Client: My target is the C-terminal subdomain of a tRNA uridine 5-carboxymethylaminomethyl modification enzyme from a Candidatus Acetothermia bacterium. The site is a mostly helical surface, mixing hydrophobic and polar residues with several arginines.

Target sequence: MRSEAEIEAKYAGYLAQQERAIKRLRRLEELAIPKDIDYTMFSSLSVEGRELLSRVRPRSFGQATRIPGVSQADLSMFAIYLRR

Starting minibinder, 77 residues: DDADIVFFVKISVALAYKESGEGNPKKKKAYKEIMALATELESVIEHADEMDPEDSKKKQKKLWSKLEKAVKIFIKN

Co-folded model of the target and the binder:
């Protein structure tokens, strides 16, 4: 049976990993989206995802993640596109 | 930051797979390939300073291309 100290050390490591993950996601949320971006060039997104992004025209990636109807799969591809 | 994007891809695809991928063998196969490619890409990015810069750049480009293709398959199925 693990001691209290071992359990606390394990949870501290888990919390540190979560903090790093949150920090990385916050950096990505601040990623700016160009005002003149042409969503018709993003053929790999779903039709619905492209239409929603074109309609809302979010200014940051974080705003894009909060659009109702834009799937996580679409967001993953959108992030890859913005890398370029 | 390329590493941040790879990390997001892993999380977002995992969430999408859990939400709609169960019982879909094509999505399951694409999901597994995405996770493997993303993990390898994270490692190559993390250790880029330990190898020839041109070799690292070429390897990262190849992995990004494969990852993009796998995510496309996941989305389409």
């Amino acid at each position: 049976m693990r001691s209290e100290a071992e359990i606390e050390a394990k949870y501290a490591g888990y919390l540190a990993q979560q903090e790093r993950a949150i920090k990385r996601l916050r950096r990505l949320e601040e990623l700016a989206i160009p005002k003149d971006i042409d969503y018709t060039m993003f053929s790999s997104l779903s039709v619905e995802g492209r239409e929603l992004l074109s309609r809302v025209r979010p200014r940051s990636f974080g705003q894009a993640t909060r659009i109702p109807g834009v799937s996580q799969a679409d967001l993953s591809m959108f992030a890859i596109y913005l890398r370029r | 930051d390329d590493a941040d994007i790879v990390f997001f891809v892993k999380i977002s695809v995992a969430l999408a797979y859990k939400e709609s991928g169960e019982g879909n063998p094509k999505k399951k196969k694409a999901y597994k390939e995405i996770m493997a490619l993303a993990t390898e890409l994270e490692s190559v990015i993390e250790h880029a300073d330990e190898m020839d810069p041109e070799d690292s750049k070429k390897k990262q480009k190849k992995l990004w291309s494969k990852l993009e293709k796998a995510v496309k398959i996941f989305i389409k199925n």

Consultant: The binder meets that site with helices 1 and 3. Every structure and binding verdict here is computed, and none has been checked by experiment. Each binder mutant is compared with the reference, meaning the best design so far, and its mutations are kept only if it improves on it.

Client: Binder Phe8 touches target Leu28, Phe61, Leu75, Ser76 and Ala79, while binder Val9 touches target Ser76 and Ile80. Would F8I/V9L lose grip?

Consultant: Yes, its predicted grip loosens greatly, and no reliable pose emerges. Isoleucine may fill the ring's space poorly, or leucine may crowd its neighbors.

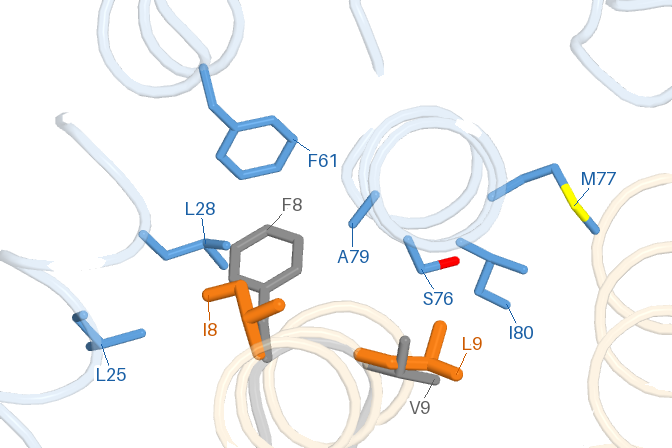
F8I/V9L laid onto the reference pose, with old side chains gray, new ones orange and target residues, including Leu28, Phe61 and Ile80, blue. These views use one predicted model apiece and draw its polar contacts as dashes; a bond that most other predictions lack is treated as absent in the text.

Client: Binder Ser12 and Leu15 meet target Gln72, Glu68 meets target Met77 and Ile80, and Ile11 has no steady partner. Would I11V/S12T/L15R/E68D bind any differently?

Consultant: Yes, more weakly in the model. Thr12 and Arg15 still reach Gln72, but the shorter Asp68 only grazes its partners, and binder Ala3 loses a backbone hydrogen bond to target Arg24. Small losses may be adding up.

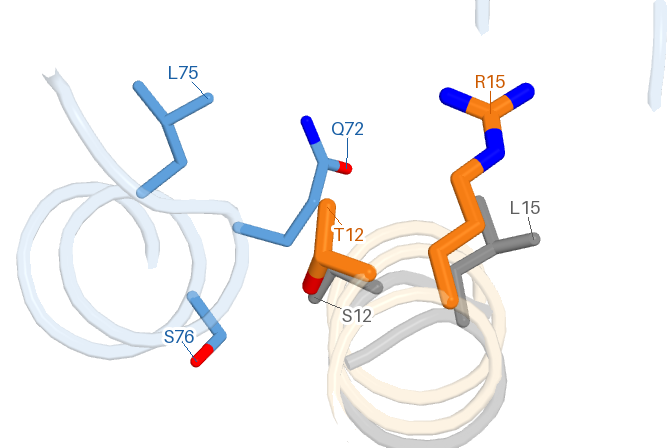
S12T/L15R beside target Gln72, Leu75 and Ser76.

Client: Phe8 sits in its hydrophobic pocket, while binder Val71, Lys72 and Ile75 share target Met77. Would F8V/V71I/K72M/I75G make binding worse or better?

Consultant: Far worse, by prediction. Val8 keeps only target Leu28 and Phe61, and Met72 and Gly75 hardly reach the target. Ile71 adds target Ala73 and Ser76, apparently too little to offset the lost packing.

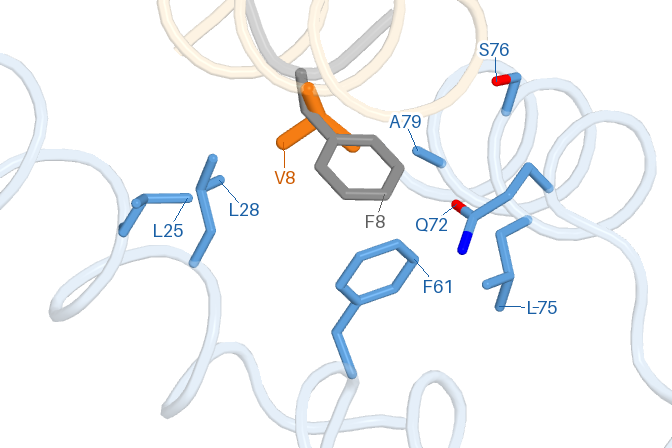
F8V among target Leu28, Phe61, Leu75 and Ala79.

Client: Asp4 forms salt bridges with target Arg24 and Arg27, and Phe74 rests on target Ala73. Is D4S/F74Q expected to enhance or reduce affinity?

Consultant: It is expected to reduce it sharply. Ser4 touches Arg24 but cannot pair with its charge, and Gln74 has no stable contact. Binder Asp1 picks up Arg27, while Asp2 loses target Arg83. Lost charge pairing and lost packing could both contribute.

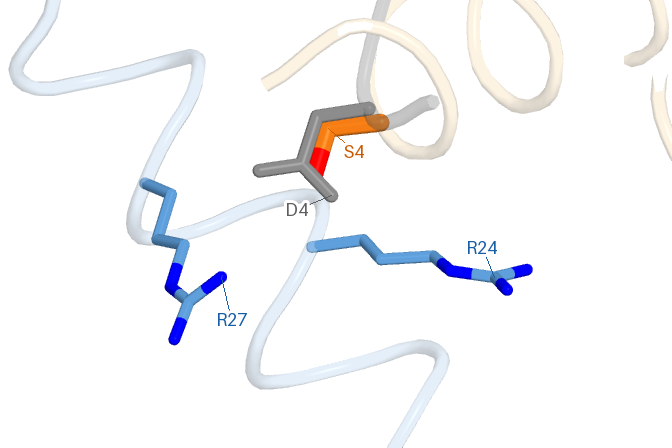
D4S beside target Arg24 and Arg27.

Client: Binder Ile5 lies on target Ala79 and Arg83, Phe7 on Ala21, Arg24 and Leu25, Phe8 in the pocket, and Glu68 on Met77 and Ile80. What is the expected outcome of I5E/F7M/F8D/E68D?

Consultant: Probably much diminished binding, with no dependable pose. Burying aspartate's charge in a hydrophobic pocket is a plausible cause, though three other mutations accompany it.

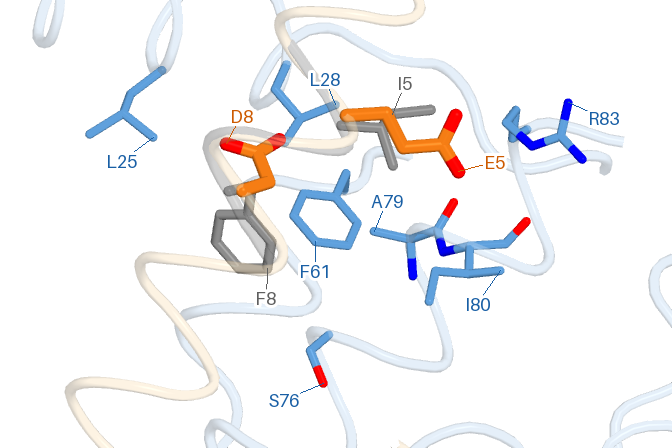
F8D/I5E laid onto the reference pose near target Leu28, Phe61, Ala79 and Arg83.

Client: Val13 skims target Ser76, and Trp64 covers target Ile80 and Arg83. With Phe7 and Glu68 also replaced, would F7A/V13M/W64M/E68G lose grip?

Consultant: No, its predicted grip tightens, and this becomes the reference. Met13 lies against target Ala73 and Ser76, and binder Ser12 gains hydrogen bonds to Ser76 and the Gln72 backbone. Met64 keeps Ile80, while Ala7 and Gly68 make little contact. Methionine's reach may help, or shedding bulk may let helix 1 settle better.

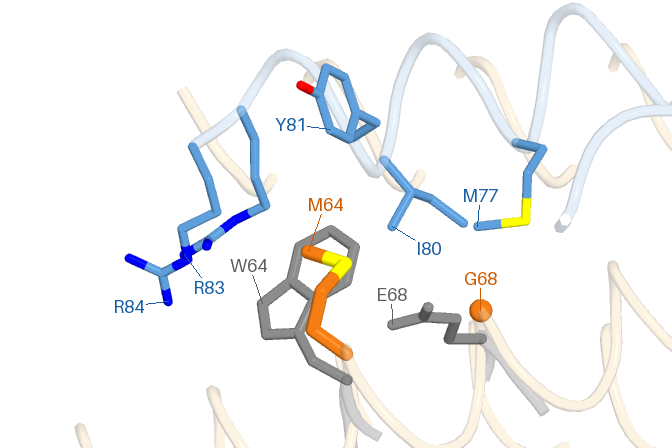
E68G/W64M beside target Met77, Ile80 and Arg83.

Client: Ser12 now has those hydrogen bonds, and Phe8 touches target Leu28, Phe61, Leu75 and Ala79. Would F8V/S12T bind any differently?

Consultant: Yes, far more weakly in the model. Val8 reaches only target Leu25 and Leu28. Thr12 keeps its hydrogen bond to Ser76 but loses those to Gln72. The small valine probably leaves the pocket underfilled.

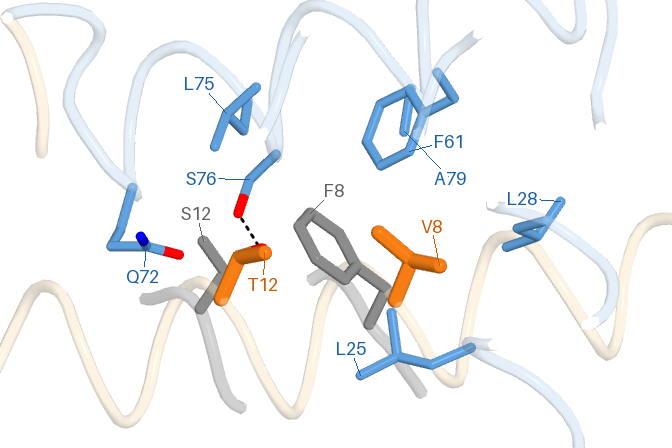
F8V/S12T among target Leu25, Leu28, Gln72 and Ser76.

Client: Ala7 brushes target Arg24, and binder Ile75 sits against target Ser46, Ala73 and Met77. Would A7R/I75D be worse or better?

Consultant: Much worse, by prediction, with no trustworthy placement. Arg7 could repel Arg24, and Asp75 would bring a charge onto a largely nonpolar patch.

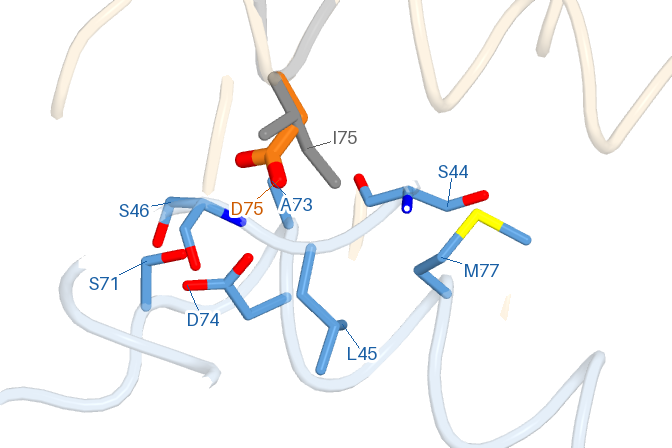
I75D laid onto the reference pose near target Ser46, Ala73 and Met77.

Client: F8Y/S12Y replaces the pocket phenylalanine and the serine bonded to target Gln72 and Ser76. Should that enhance or reduce affinity?

Consultant: A large reduction is expected. Tyr8 still occupies the pocket, and Tyr12 touches target Leu25 and Gln72 without serine's hydrogen bonds. A buried hydroxyl at position 8 or excess bulk at 12 may be responsible.

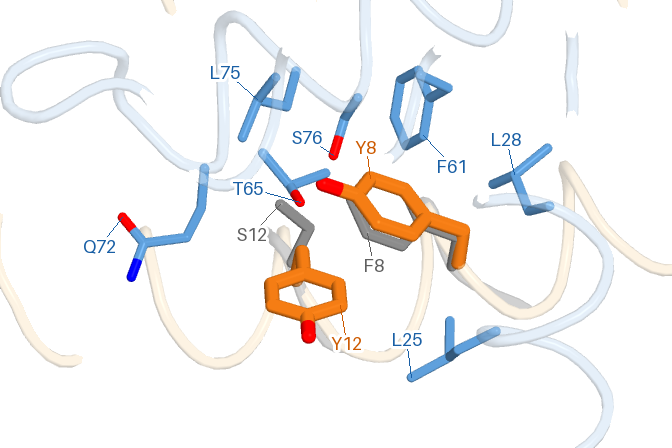
F8Y/S12Y among target Leu25, Phe61, Gln72 and Ser76.

Client: Asp2 pairs with target Arg83 and Asp4 with Arg24 and Arg27, while Phe8 and Ile75 cover their hydrophobic patches. What is expected of D2P/D4F/F8Y/I75M?

Consultant: Probably greatly diminished binding, and the pose is uncertain. Removing both acids forfeits their salt bridges, which may compound a poorer fit at the two patches.

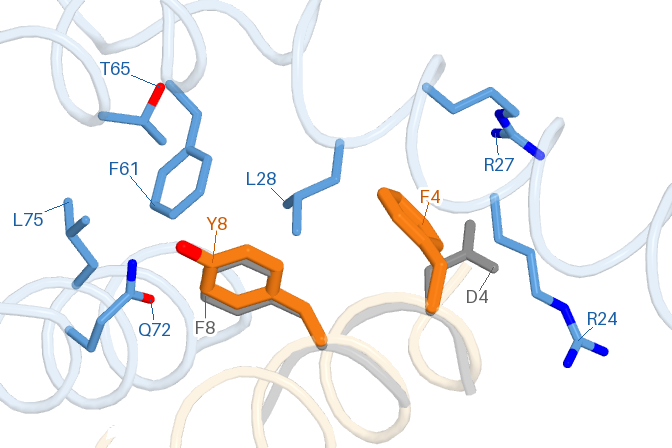
F8Y/D4F near target Arg24, Arg27, Leu28 and Phe61.

Client: Lys29, on binder helix 2, has no steady target contact, and Gly68 grazes target Met77 and Ile80. Would K29A/G68E lose grip?

Consultant: No, its predicted grip stays about the same, so the reference stands. Glu68 contacts both residues and forms a salt bridge with target Arg84, but binder Met64 and Leu67 lose Ile80. The gains and losses may cancel.

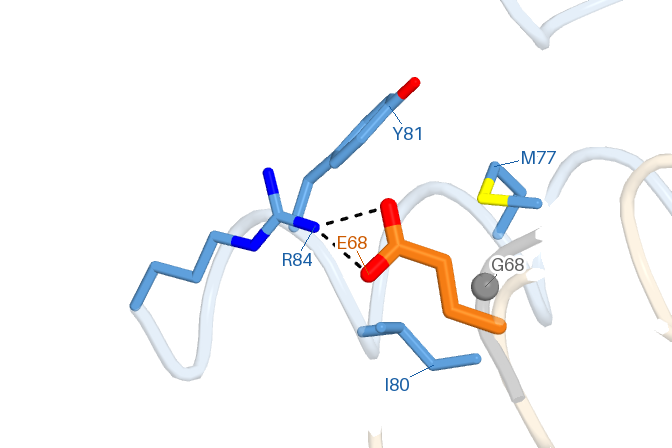
G68E beside target Met77, Ile80 and Arg84.

Client: Asp2 pairs with target Arg83, Val9 touches target Ser76 and Ile80, and binder Phe8 and Ile75 cover their patches. Would D2W/F8L/V9Q/I75N bind any differently?

Consultant: Yes, far more weakly in the model, with no convincing pose. Losing a salt bridge and the pocket ring while making two nonpolar contacts polar probably removes too much support.

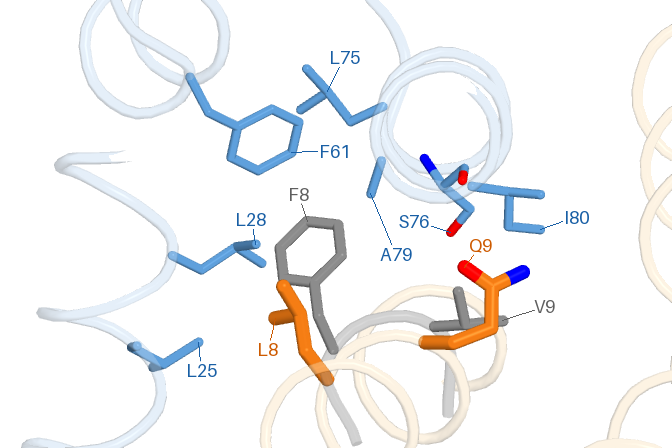
F8L/V9Q laid onto the reference pose near target Leu28, Phe61, Ser76 and Ile80.

Client: Leu15 touches target Gln72, and Met64 touches target Ile80. Would L15K/M64W make binding worse or better?

Consultant: Better, by prediction, making this the reference. Lys15 keeps Gln72, the restored Trp64 spans target Ile80 and Arg83, and binder Phe8 regains target Ser76. The broad indole ring plausibly covers more surface, though lysine may also contribute.

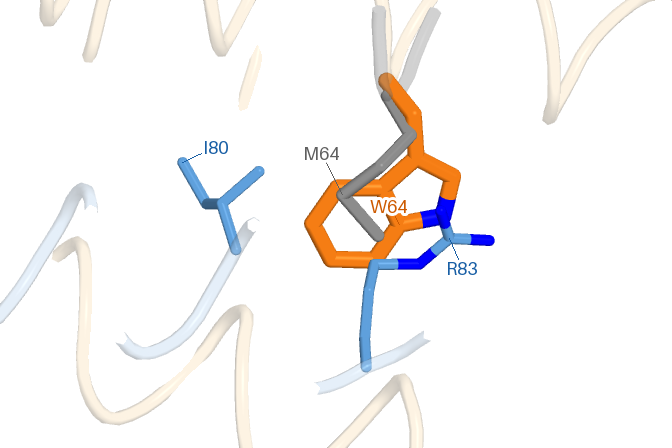
M64W beside target Ile80 and Arg83.

Client: Binder Ile5 meets target Ala79 and Arg83, Ser12 bonds to Gln72 and Ser76, Met13 touches Ala73 and Ser76, and Trp64 covers Ile80 and Arg83. Should I5D/S12Y/M13H/W64Q enhance or reduce affinity?

Consultant: A steep reduction is expected, and the binder cannot be placed reliably. Three hydrophobic side chains become more polar, and tyrosine may not fit where serine does.

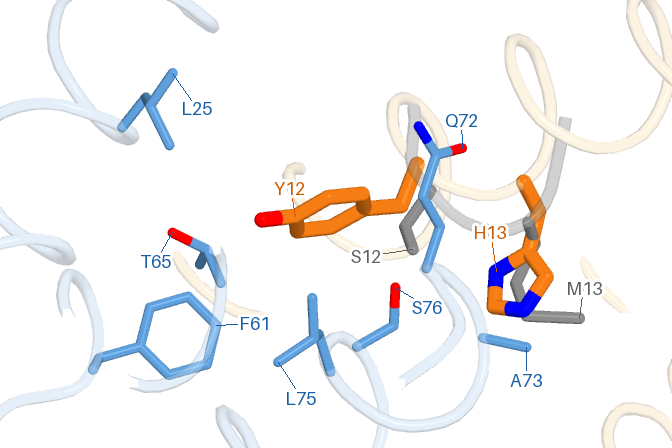
S12Y/M13H near target Gln72, Ala73 and Ser76.

Client: Asp2, Ile5 and Trp64 all engage target Arg83, and Phe8 fills the pocket. What is expected of D2E/I5A/F8I/W64Y?

Consultant: Probably much diminished binding. Glu2 loses the salt bridge, Ile8 trades target Leu75 and Ser76 for Ala79, and Tyr64 loses target Ile80, though Ala5 keeps its partners. Binder Ser12 also loses hydrogen bonds, suggesting that helix 1 sits differently.

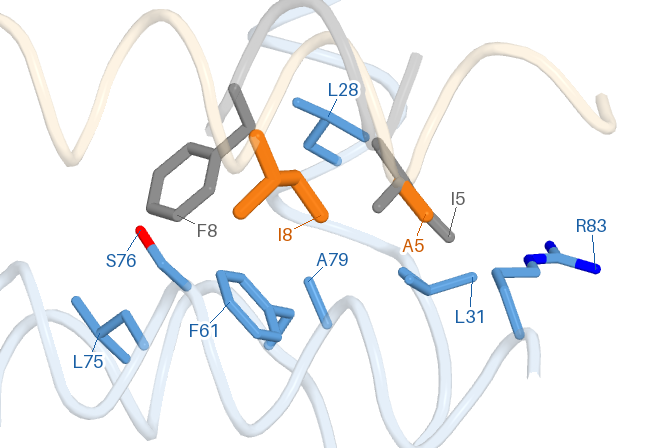
F8I/I5A among target Leu28, Phe61, Ala79 and Arg83.

Client: Besides Phe8 in its pocket, Ala16 touches target Gln72 and Ala73, Glu19 skims Gln72, and Ile75 meets target Leu45, Ser46, Ala73 and Met77. Would F8I/A16D/E19L/I75V lose grip?

Consultant: Yes, its predicted grip loosens drastically, leaving no credible pose. Smaller side chains at 8 and 75 may leave gaps, and Asp16 may put a charge in a tight spot.

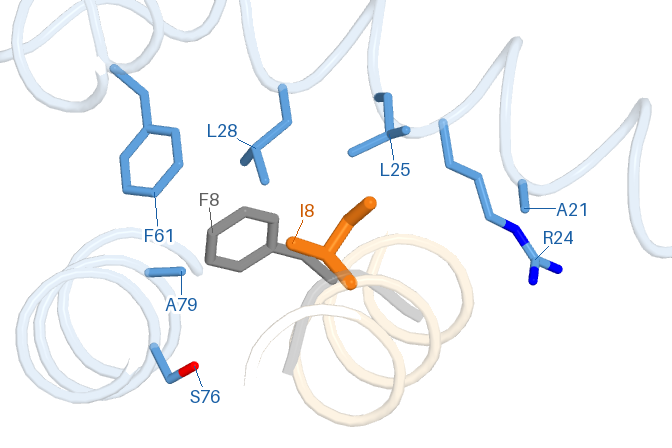
F8I near target Leu25, Leu28, Phe61 and Ala79.

Client: Ser12 hydrogen-bonds to target Gln72 and Ser76, while binder Glu46 has no steady partner. Would S12A/E46D bind any differently?

Consultant: No, essentially no differently in the model. Ala12 simply rests on Gln72. That suggests the hydrogen bonds are dispensable, and small size may matter more here.

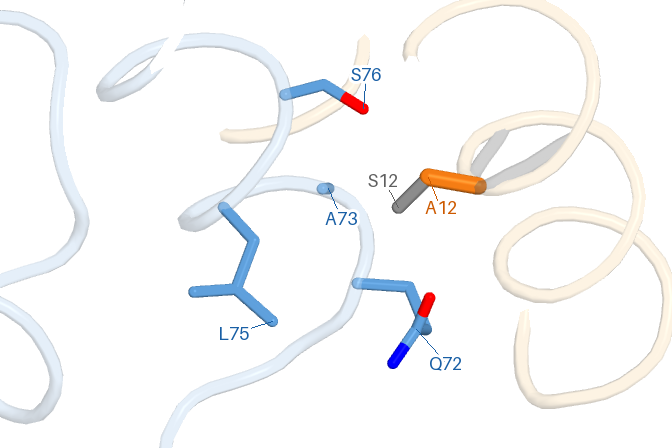
S12A beside target Gln72, Ala73 and Ser76.

Client: Binder Lys72 touches target Ser44, and Glu46 again has no partner. Would E46D/K72A be worse or better?

Consultant: Neither, by prediction. Ala72 only brushes target Ser44 and Met77, and binder Lys76 loses its hydrogen bonds to the backbone of target Ser43 and Leu45. These loop contacts seem to add little.

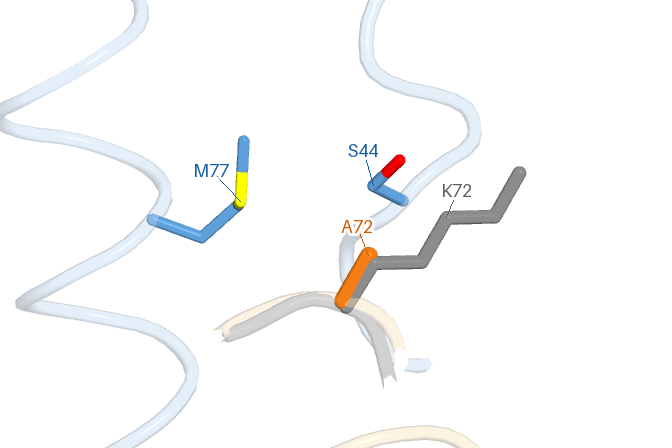
K72A beside target Ser44 and Met77.

Client: Which design is best overall?

Consultant: The one carrying F7A/V13M/L15K/E68G, with Trp64 back as it began. Its interface is confidently modelled, and its predicted binding is far better than the starting design's.

Its sequence is: DDADIVAFVKISMAKAYKESGEGNPKKKKAYKEIMALATELESVIEHADEMDPEDSKKKQKKLWSKLGKAVKIFIKN

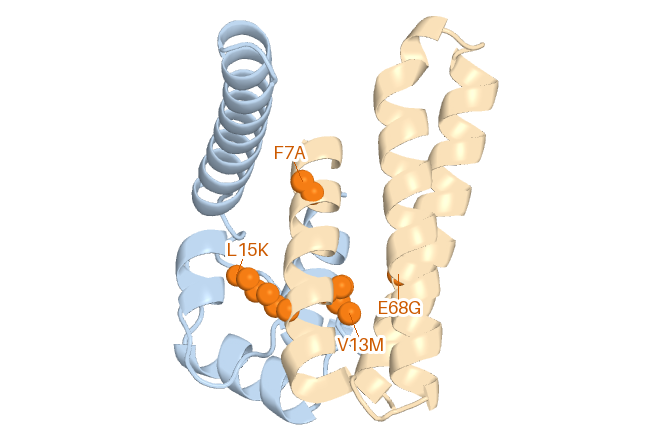
The whole final complex, with the target pale blue, the binder pale orange and side chains that differ from the start as orange spheres.

Client: So what does this target want from a binder?

Consultant: The predictions favor phenylalanine at binder position 8, in the pocket formed by target Leu28, Phe61 and Leu75, and isoleucine at binder position 75, against target Ala73 and Met77. Every mutant replacing either fares far worse, although neither is ever changed alone.

Around them, the favored binder has hydrophobic Ile5, Val9, Met13 and Trp64 along the target's helical stretch from Ala73 to Arg83. Its Asp2 and Asp4 face the target's arginines, and position 12 is small, either serine or alanine. Binder positions 29, 46, 68 and 72 appear tolerant, position 15 accepts lysine, and position 7 can do without a ring.

The predictions argue against shrinking Phe8 or giving it a hydroxyl, putting charged or polar groups on the hydrophobic contacts, adding bulk at position 12, and removing the acids that meet the arginines.